# Minibinder variants against a MobB domain-containing protein

The target was a molybdopterin-guanine dinucleotide biosynthesis protein B (MobB) domain-containing protein from unclassified Candidatus Omnitrophota.

Target sequence: MNRDGSQNNHKSVPSLLKGRDTSCFNLRTVPIITVSGAHSGVGKTKVAEILLRALKGWSALKVTVTHREDKCPARKNCHTCDELKDDFLIISDKKIIEMKGKDTARFKEAGAQKVLWLKSKPQTLGEGLKEAIPLFKKTKGLIMESNSALKHLKPDLALFIKNKNSILKPSAREIINKIDLVVTL

Starting binder: MSEEEKEGEWVEMRPKIKDGKFKEDIMLIILDEPRSSLEPPPPEPDPEDGSLVAGALFIPKDLSPEEKKAKYELAKKVFNEFIEYLRKEREK

Predicted structure:
């Protein structure tokens, strides 16, 4: 049974993961470093590339929260939940991942062992992360570029990238209290 | 008005510069007073030391000594990799 309603999913604990309190996934995952930032253009992707070049055997997950413009066709009864399970995509297709100019292609070029792209609506992001993260269990660690992922998991280290005069966009404001290391460029 | 609040310490990290060159060591400055995770991070980079890069690490009070050490070591590793990259870029 692969339901996430239980917090009894713990096994042996690696020393770097001990003491994690997360509602998403158990303690048997690889080390996770999140790269968050104050706004677009602050350098999140570049920082992720630097870490991937330095951390041999590490992998990357790009997380994009999509904003749908179409309203729900109706305020359906809340138990069309099965449709909500289909509101995220985990993209592994090499033609998409390695497309010139994409952040995922830059991660691969930086040496990431594995690169996936999670696209999700806000309300399904937790479910998407639960499905995506185990796919990296045979790698040495995971660089996750995202602000919003911090609402659903506690990484081994949460990085936050800003400039001296950065103004925090809304998604950054939502997660600033979850940051471990602020790097000002 | 109820937000989760964690007490802890902020630790400032800066590249150490001597004779105009980055050293491998980083400078760690422990702020004396306890701080909440809801408070703003510590100050911006100080140009006086010739650095345009600074790191601020939050260490929650409730972590065990082993957990604090692990967080320190990972943060130092990450920050040093960033500094090493910048050093090489400046030398091109």
């Amino acid at each position: 049974m692969n339901r996430d309603g239980s917090q009894n999913n713990h096994k042996s604990v690696p020393s770097l993961l001990k003491g994690r309190d997360t509602s998403c996934f158990n303690l048997r995952t690889v080390p996770i470093i999140t790269v968050s930032g104050a706004h677009s253009g602050v350098g999140k992707t570049k920082v992720a590339e630097i870490l991937l070049r330095a951390l041999k055997g590490w992998s990357a997950l790009k997380v994009t929260v999509t904003h749908r413009e179409d309203k729900c066709p109706a305020r359906k009864n809340c138990h069309t939940c099965d449709e909500l399970k289909d509101d995220f995509l985990i993209i592994s297709d090499k033609k998409i991942i390695e497309m010139k100019g994409k952040d995922t292609a830059r991660f691969k070029e930086a040496g990431a062992q594995k690169v996936l792209w999670l696209k999700s609506k806000p309300q399904t992001l937790g479910e998407g992360l639960k499905e995506a993260i185990p796919l990296f269990k045979k790698t040495k660690g995971l660089i996750m570029e995202s602000n919003s992922a911090l609402k659903h998991l506690k990484p081994d280290l949460a990085l936050f990238i800003k400039n001296k005069n950065s103004i925090l966009k809304p998604s950054a404001r939502e997660i600033i209290n979850k940051i471990d290391l602020v790097v000002t460029l | 008005m109820s937000e989760e609040e964690k007490e802890g310490e902020w630790v400032e990290m800066r590249p150490k510069i001597k004779d105009g060159k980055f050293k491998e060591d980083i400078m760690l400055i422990i702020l004396d007073e306890p701080r909440s995770s809801l408070e703003p991070p510590p100050p911006e980079p100080d140009p006086e030391d010739g650095s345009l890069v600074a790191g601020a690490l939050f260490i929650p009070k409730d972590l065990s000594p082993e957990e604090k050490k692990a967080k320190y070591e990972l943060a130092k590793k990450v920050f040093n990799e960033f500094i090493e990259y910048l050093r090489k870029e400046r030398e091109k």

All structures and effects on binding were computed, not measured.

## Variant 1: p.Glu44Pro + p.Glu67Asp

This pair was predicted to be neutral, so the starting binder remained the reference. In the binder's loop, Pro44 gave up the glutamate's contact with target Lys164, but nearby Asp46 formed a salt bridge to that lysine, possibly compensating. Helical Glu67 had only grazed target Lys18 and Gly19, and the shorter aspartate made no lasting contact.

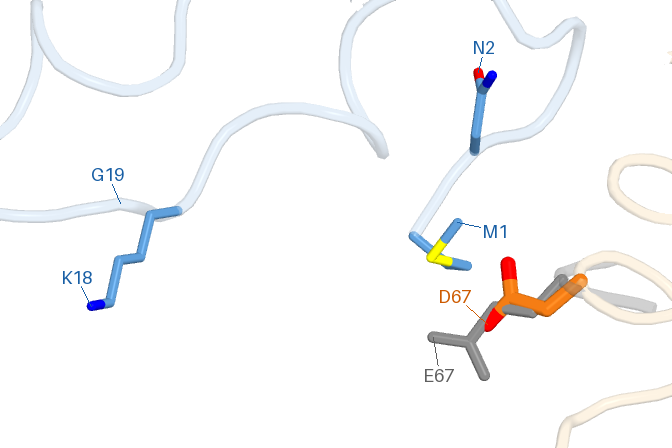
The p.Glu67Asp change near target Lys18 and Gly19, with the old side chain gray, the new one orange and target residues blue. Each close-up shows one of several predicted models, with close polar atoms joined by dashes; the description keeps to bonds found in a majority of the models.

## Variant 2: p.Ser37Pro

Predicted affinity was essentially unchanged, and the change was not kept. Loop residue Ser37 had skimmed target Asn177, whereas proline rested on Ile176, and binder Leu38 gained target Lys162, Leu168 and Ile176. Binder Phe82 lost target Leu185, perhaps offsetting these gains.

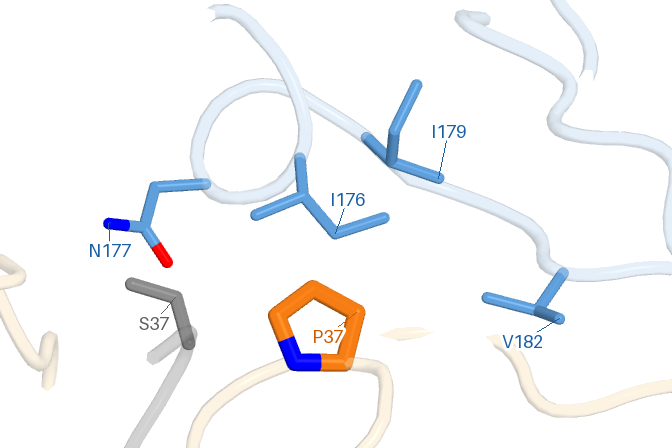
Overlay of p.Ser37Pro beside target Ile176 and Asn177.

## Variant 3: p.Phe82Ile + p.Tyr85Glu

The modelled interface improved, and this variant became the reference. In the binder's helix, Phe82 had lain against target Ile50 and Leu185; in a shifted pose, the smaller isoleucine met Val47. Glu85 retained the tyrosine's contact with target Ile50 but not its hydrogen bond to Lys46, which now formed a salt bridge with binder Glu89. Removing two bulky rings may have let the helix settle, though neither change was tested alone.

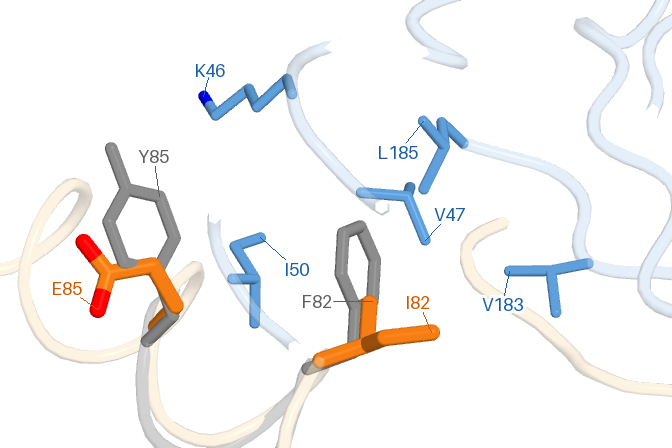
The p.Phe82Ile + p.Tyr85Glu changes with target Lys46, Val47, Ile50 and Leu185.

## Variant 4: p.Leu57Phe + p.Ala75Gly

This variant was predicted to bind worse and was dropped. On the binder's strand, Phe57 added target Leu157 to the leucine's contacts with Asp180 and Leu181. Helical Gly75, like alanine, only brushed those two target leucines. The pose moved, and binder Arg35 replaced Leu38 against target Asn177. Either the ring's bulk or glycine's weak helix propensity could have been responsible.

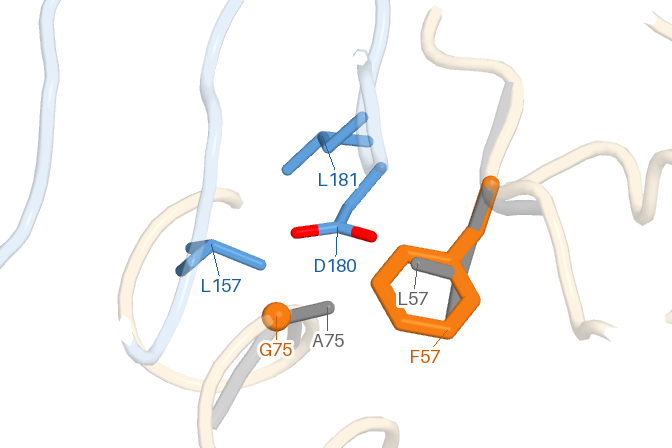
The p.Leu57Phe + p.Ala75Gly changes facing target Leu157, Asp180 and Leu181.

## Variant 5: p.Ser37Pro

On the Ile82/Glu85 background, proline was predicted to be beneficial and was carried into the reference. It again turned a glancing contact into packing on target Ile176. The pose shifted, with binder Leu38 leaving target Asn177 for Lys162, Leu168 and Ile176, while binder Trp10 and Pro40 released target Val182. Proline may have stiffened the loop and seated Leu38 on a more hydrophobic patch; its earlier neutrality suggested that the benefit depended on the helix changes.

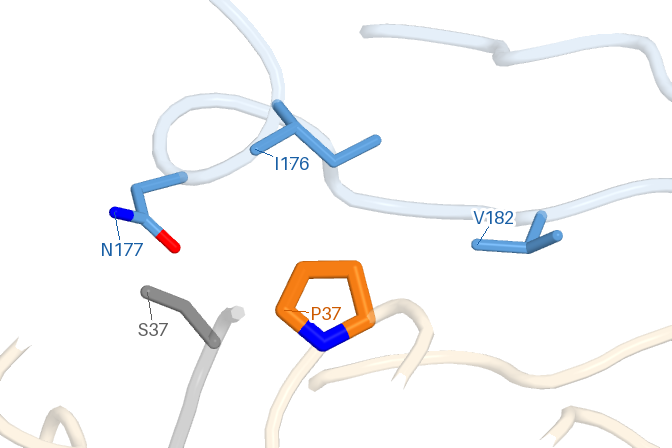
Overlay of p.Ser37Pro with target Ile176, Asn177 and Val182.

## Variant 6: p.Ala75Val

Predicted affinity was far lower, and alanine stayed. Ala75 now sat against target Leu157, and valine reached Leu181 as well. However, binder Leu74 lost target Asp156, and the loop lost contacts with target Lys162 and Leu185. A branched side chain, less suited to helices, probably crowded this spot.

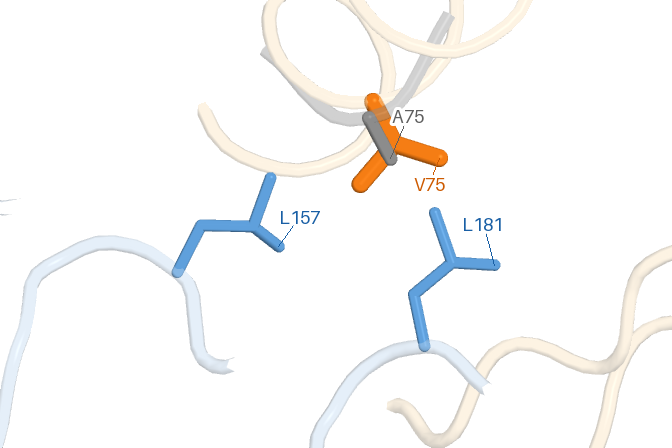
The p.Ala75Val change against target Leu157 and Leu181.

## Variant 7: p.Glu12Ala

The change was predicted to be deleterious and was discarded. Neither side chain at this strand position steadily touched the target. The binder's loop lost contacts with target Ile176, Lys162 and Val182, but no direct interaction explained why.

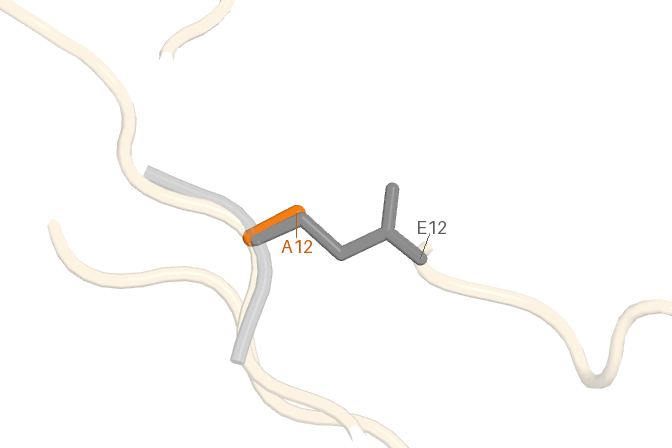
The p.Glu12Ala change, with no target residue close enough to draw.

## Variant 8: p.Glu33Arg + p.Lys76Arg

By the model, this variant was less likely to bind, and the reference stood. Loop position 33 and helix position 76 lacked stable target contacts before and after. Binder Pro43 lost its backbone hydrogen bond to target Thr184, suggesting an indirect effect.

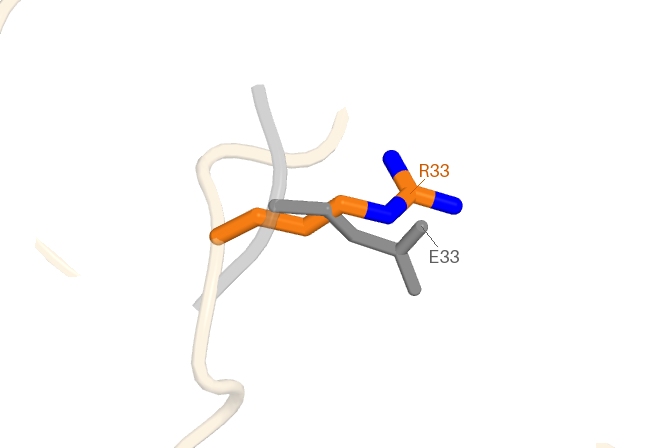
The p.Glu33Arg change, with no target residue in range.

## Variant 9: p.Phe58Tyr + p.Leu74Phe

The modelled interface deteriorated, and neither change was kept. Strand residue Tyr58 preserved the backbone hydrogen bond to target Asp180, and helical Phe74 met the same target residues as leucine: Ile33, Asp156 and Leu157. Binder Lys77 and Ile82 lost target Leu55 and Val183, respectively. Added bulk may have nudged the helix, but the two changes could not be separated.

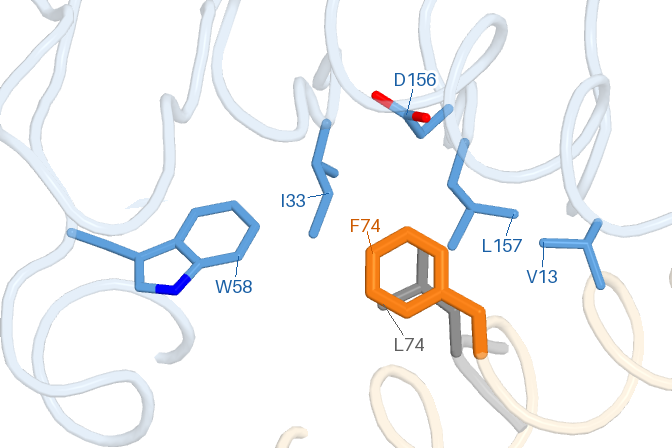
The p.Leu74Phe change among target Ile33, Asp156 and Leu157.

## Variant 10: p.Glu33Arg

Alone, this charge reversal also lowered predicted affinity and was rejected. Arginine, like glutamate, found no steady partner, while the binder's loop lost packing on target Lys162, Thr184 and Leu185. Extra positive charge might be unfavorable toward this lysine-rich target, though the contacts did not establish that.

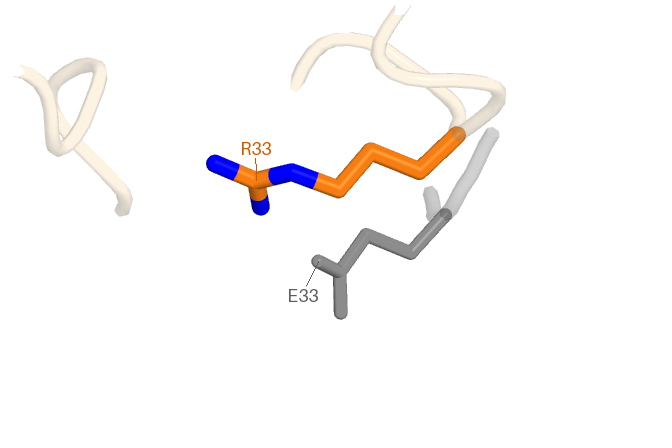
Overlay of p.Glu33Arg, with no target residue nearby.

## Variant 11: p.Ala54Thr

Threonine was predicted to bind worse, so binder Ala54 remained. The strand kept its backbone hydrogen bond to target Thr184, but binder Pro43 lost its own bond to that residue, and Pro42 left target Val182. Although threonine generally suits strands, it may have crowded the adjacent loop.

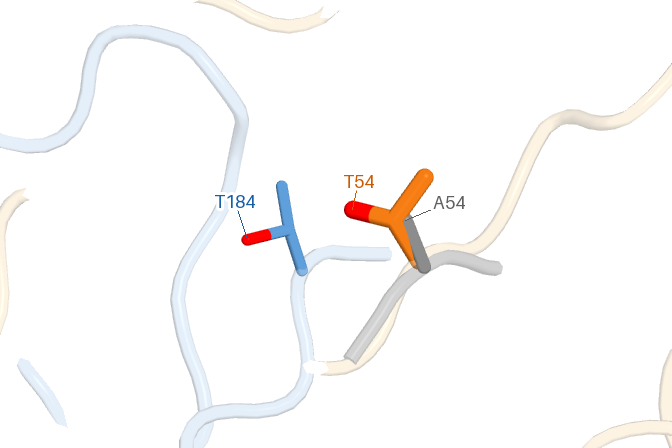
The p.Ala54Thr change opposite target Thr184.

## Variant 12: p.Leu38Val

Shortening this loop side chain was predicted to be deleterious, and leucine was retained. Leucine had packed against target Lys162, Leu168 and Ile176; valine merely grazed Leu168, Arg173 and Ile176. Binder Pro37 also lost target Ile176. Valine seemed too short to anchor the loop.

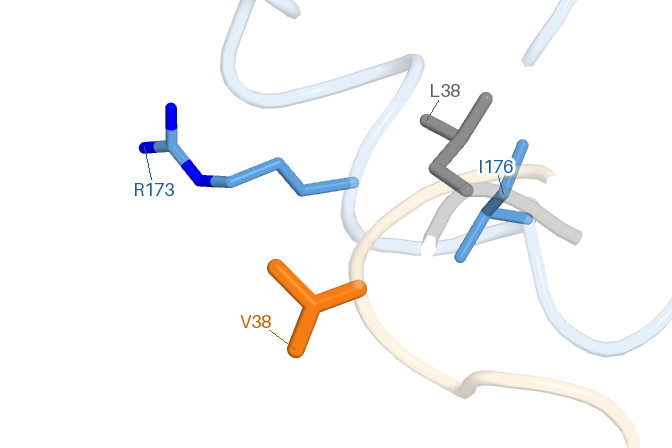
Overlay of p.Leu38Val near target Arg173 and Ile176.

## Variant 13: p.Ala54Thr + p.Phe58Tyr

Predicted affinity was lower, leaving the reference in place. Both strand residues kept their backbone hydrogen bonds, to target Thr184 and Asp180 respectively. The loop lost the same contacts as with Thr54 alone, so tyrosine offered no apparent rescue.

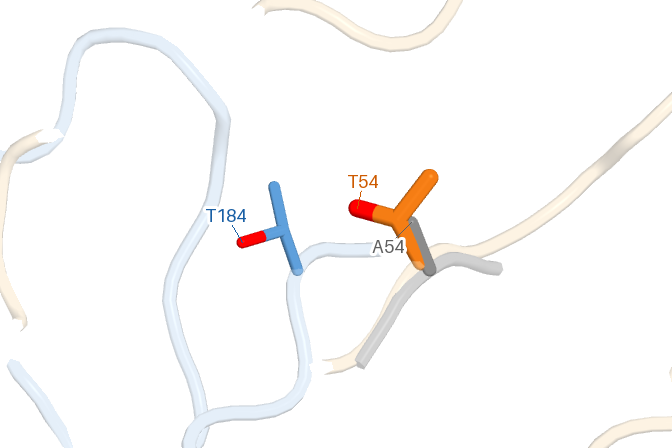
The p.Ala54Thr change beside target Thr184.

## Variant 14: p.Lys71Arg

This conservative change made binding far less likely, by the model, and was not adopted. Arginine kept the helical lysine's salt bridge to target Asp180 and packed against it, but also approached target Lys154. Binder Leu74 lost target Ile33, and Glu85 lost a salt bridge to target Arg53. Repulsion from Lys154 may have unsettled the helix.

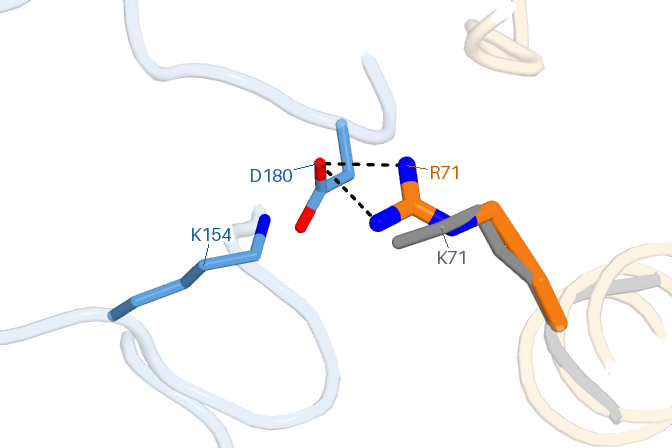
Overlay of p.Lys71Arg with target Lys154 and Asp180.

## Variant 15: p.Glu33Arg + p.Ala54Thr

Together, these changes were predicted to be deleterious, as each had been singly, and were discarded. Binder Arg33 still had no steady partner, and Thr54 still bonded to the backbone of target Thr184. The pose shifted, and the loop again lost its contacts with target Lys162, Val182 and Thr184.

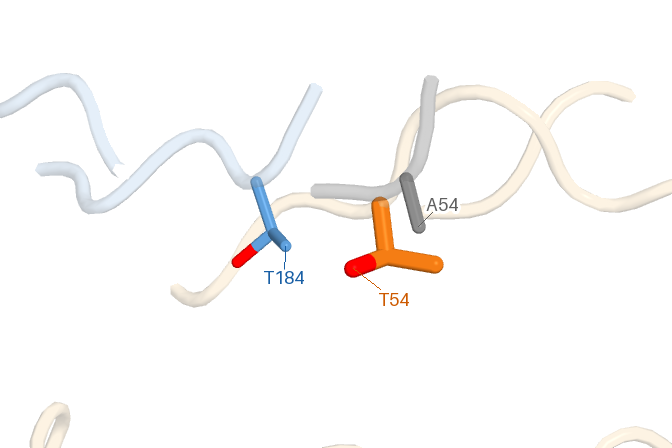
The p.Ala54Thr change next to target Thr184.

## Variant 16: p.Leu38Phe

The modelled interface deteriorated, and the reference was unchanged. The ring kept target Ile176 but exchanged Lys162 and Leu168 for Phe160, Ile179 and Val182. Binder Pro37 moved from target Ile176 to Val182, and Pro43 lost its hydrogen bond. Phenylalanine apparently needed a different seat, rearranging the loop.

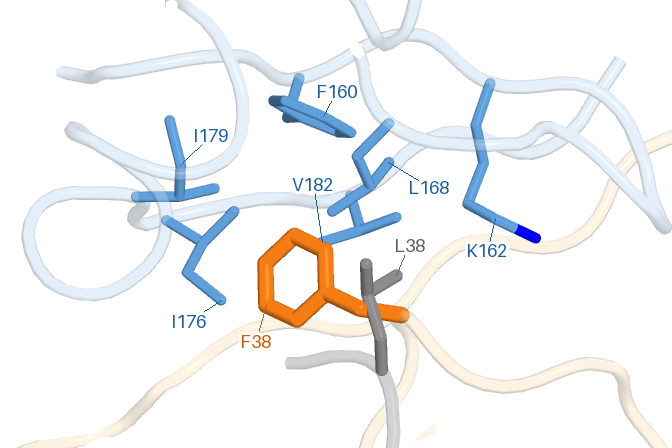
The p.Leu38Phe change among target Phe160, Lys162, Leu168, Ile176, Ile179 and Val182.

## What the predictions favored

Variant 5, carrying p.Ser37Pro + p.Phe82Ile + p.Tyr85Glu, was the best design. It had a confidently modelled interface and was predicted to bind far better than the start.

Final binder: MSEEEKEGEWVEMRPKIKDGKFKEDIMLIILDEPRSPLEPPPPEPDPEDGSLVAGALFIPKDLSPEEKKAKYELAKKVFNEIIEELRKEREK

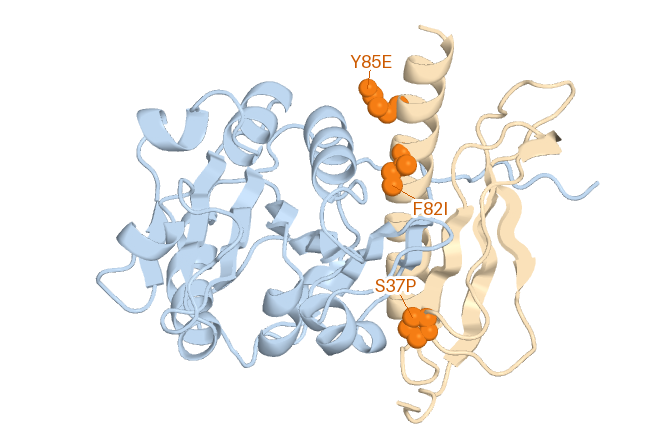
The final complex, with the target pale blue, the binder pale orange and changed side chains as orange spheres.

The predictions favored a binder strand pairing through Ala54, Ala56 and Phe58 with the backbone of target Thr184, Val182 and Asp180. Alongside it, the helix presented aliphatic Leu74, Ala75, Val78 and Ile82 to a hydrophobic surface including target Ile33, Val47, Leu51, Leu157 and Val183. Binder Lys71, Glu85 and Glu89 complemented the charges of target Asp180, Arg53 and Lys46. In the loop, rigid Pro37 and medium-sized Leu38 covered the target's Ile176 patch, while Pro42 to Pro45 followed the target's final strand.

The predictions disfavored branched replacements for binder Ala54 and Ala75, a shorter or aromatic residue at 38, arginine at 71, and the tested replacements of Glu12 and Glu33, despite their lack of steady target contacts. Extra contacts at a changed residue were no guarantee of higher predicted affinity when packing elsewhere was lost.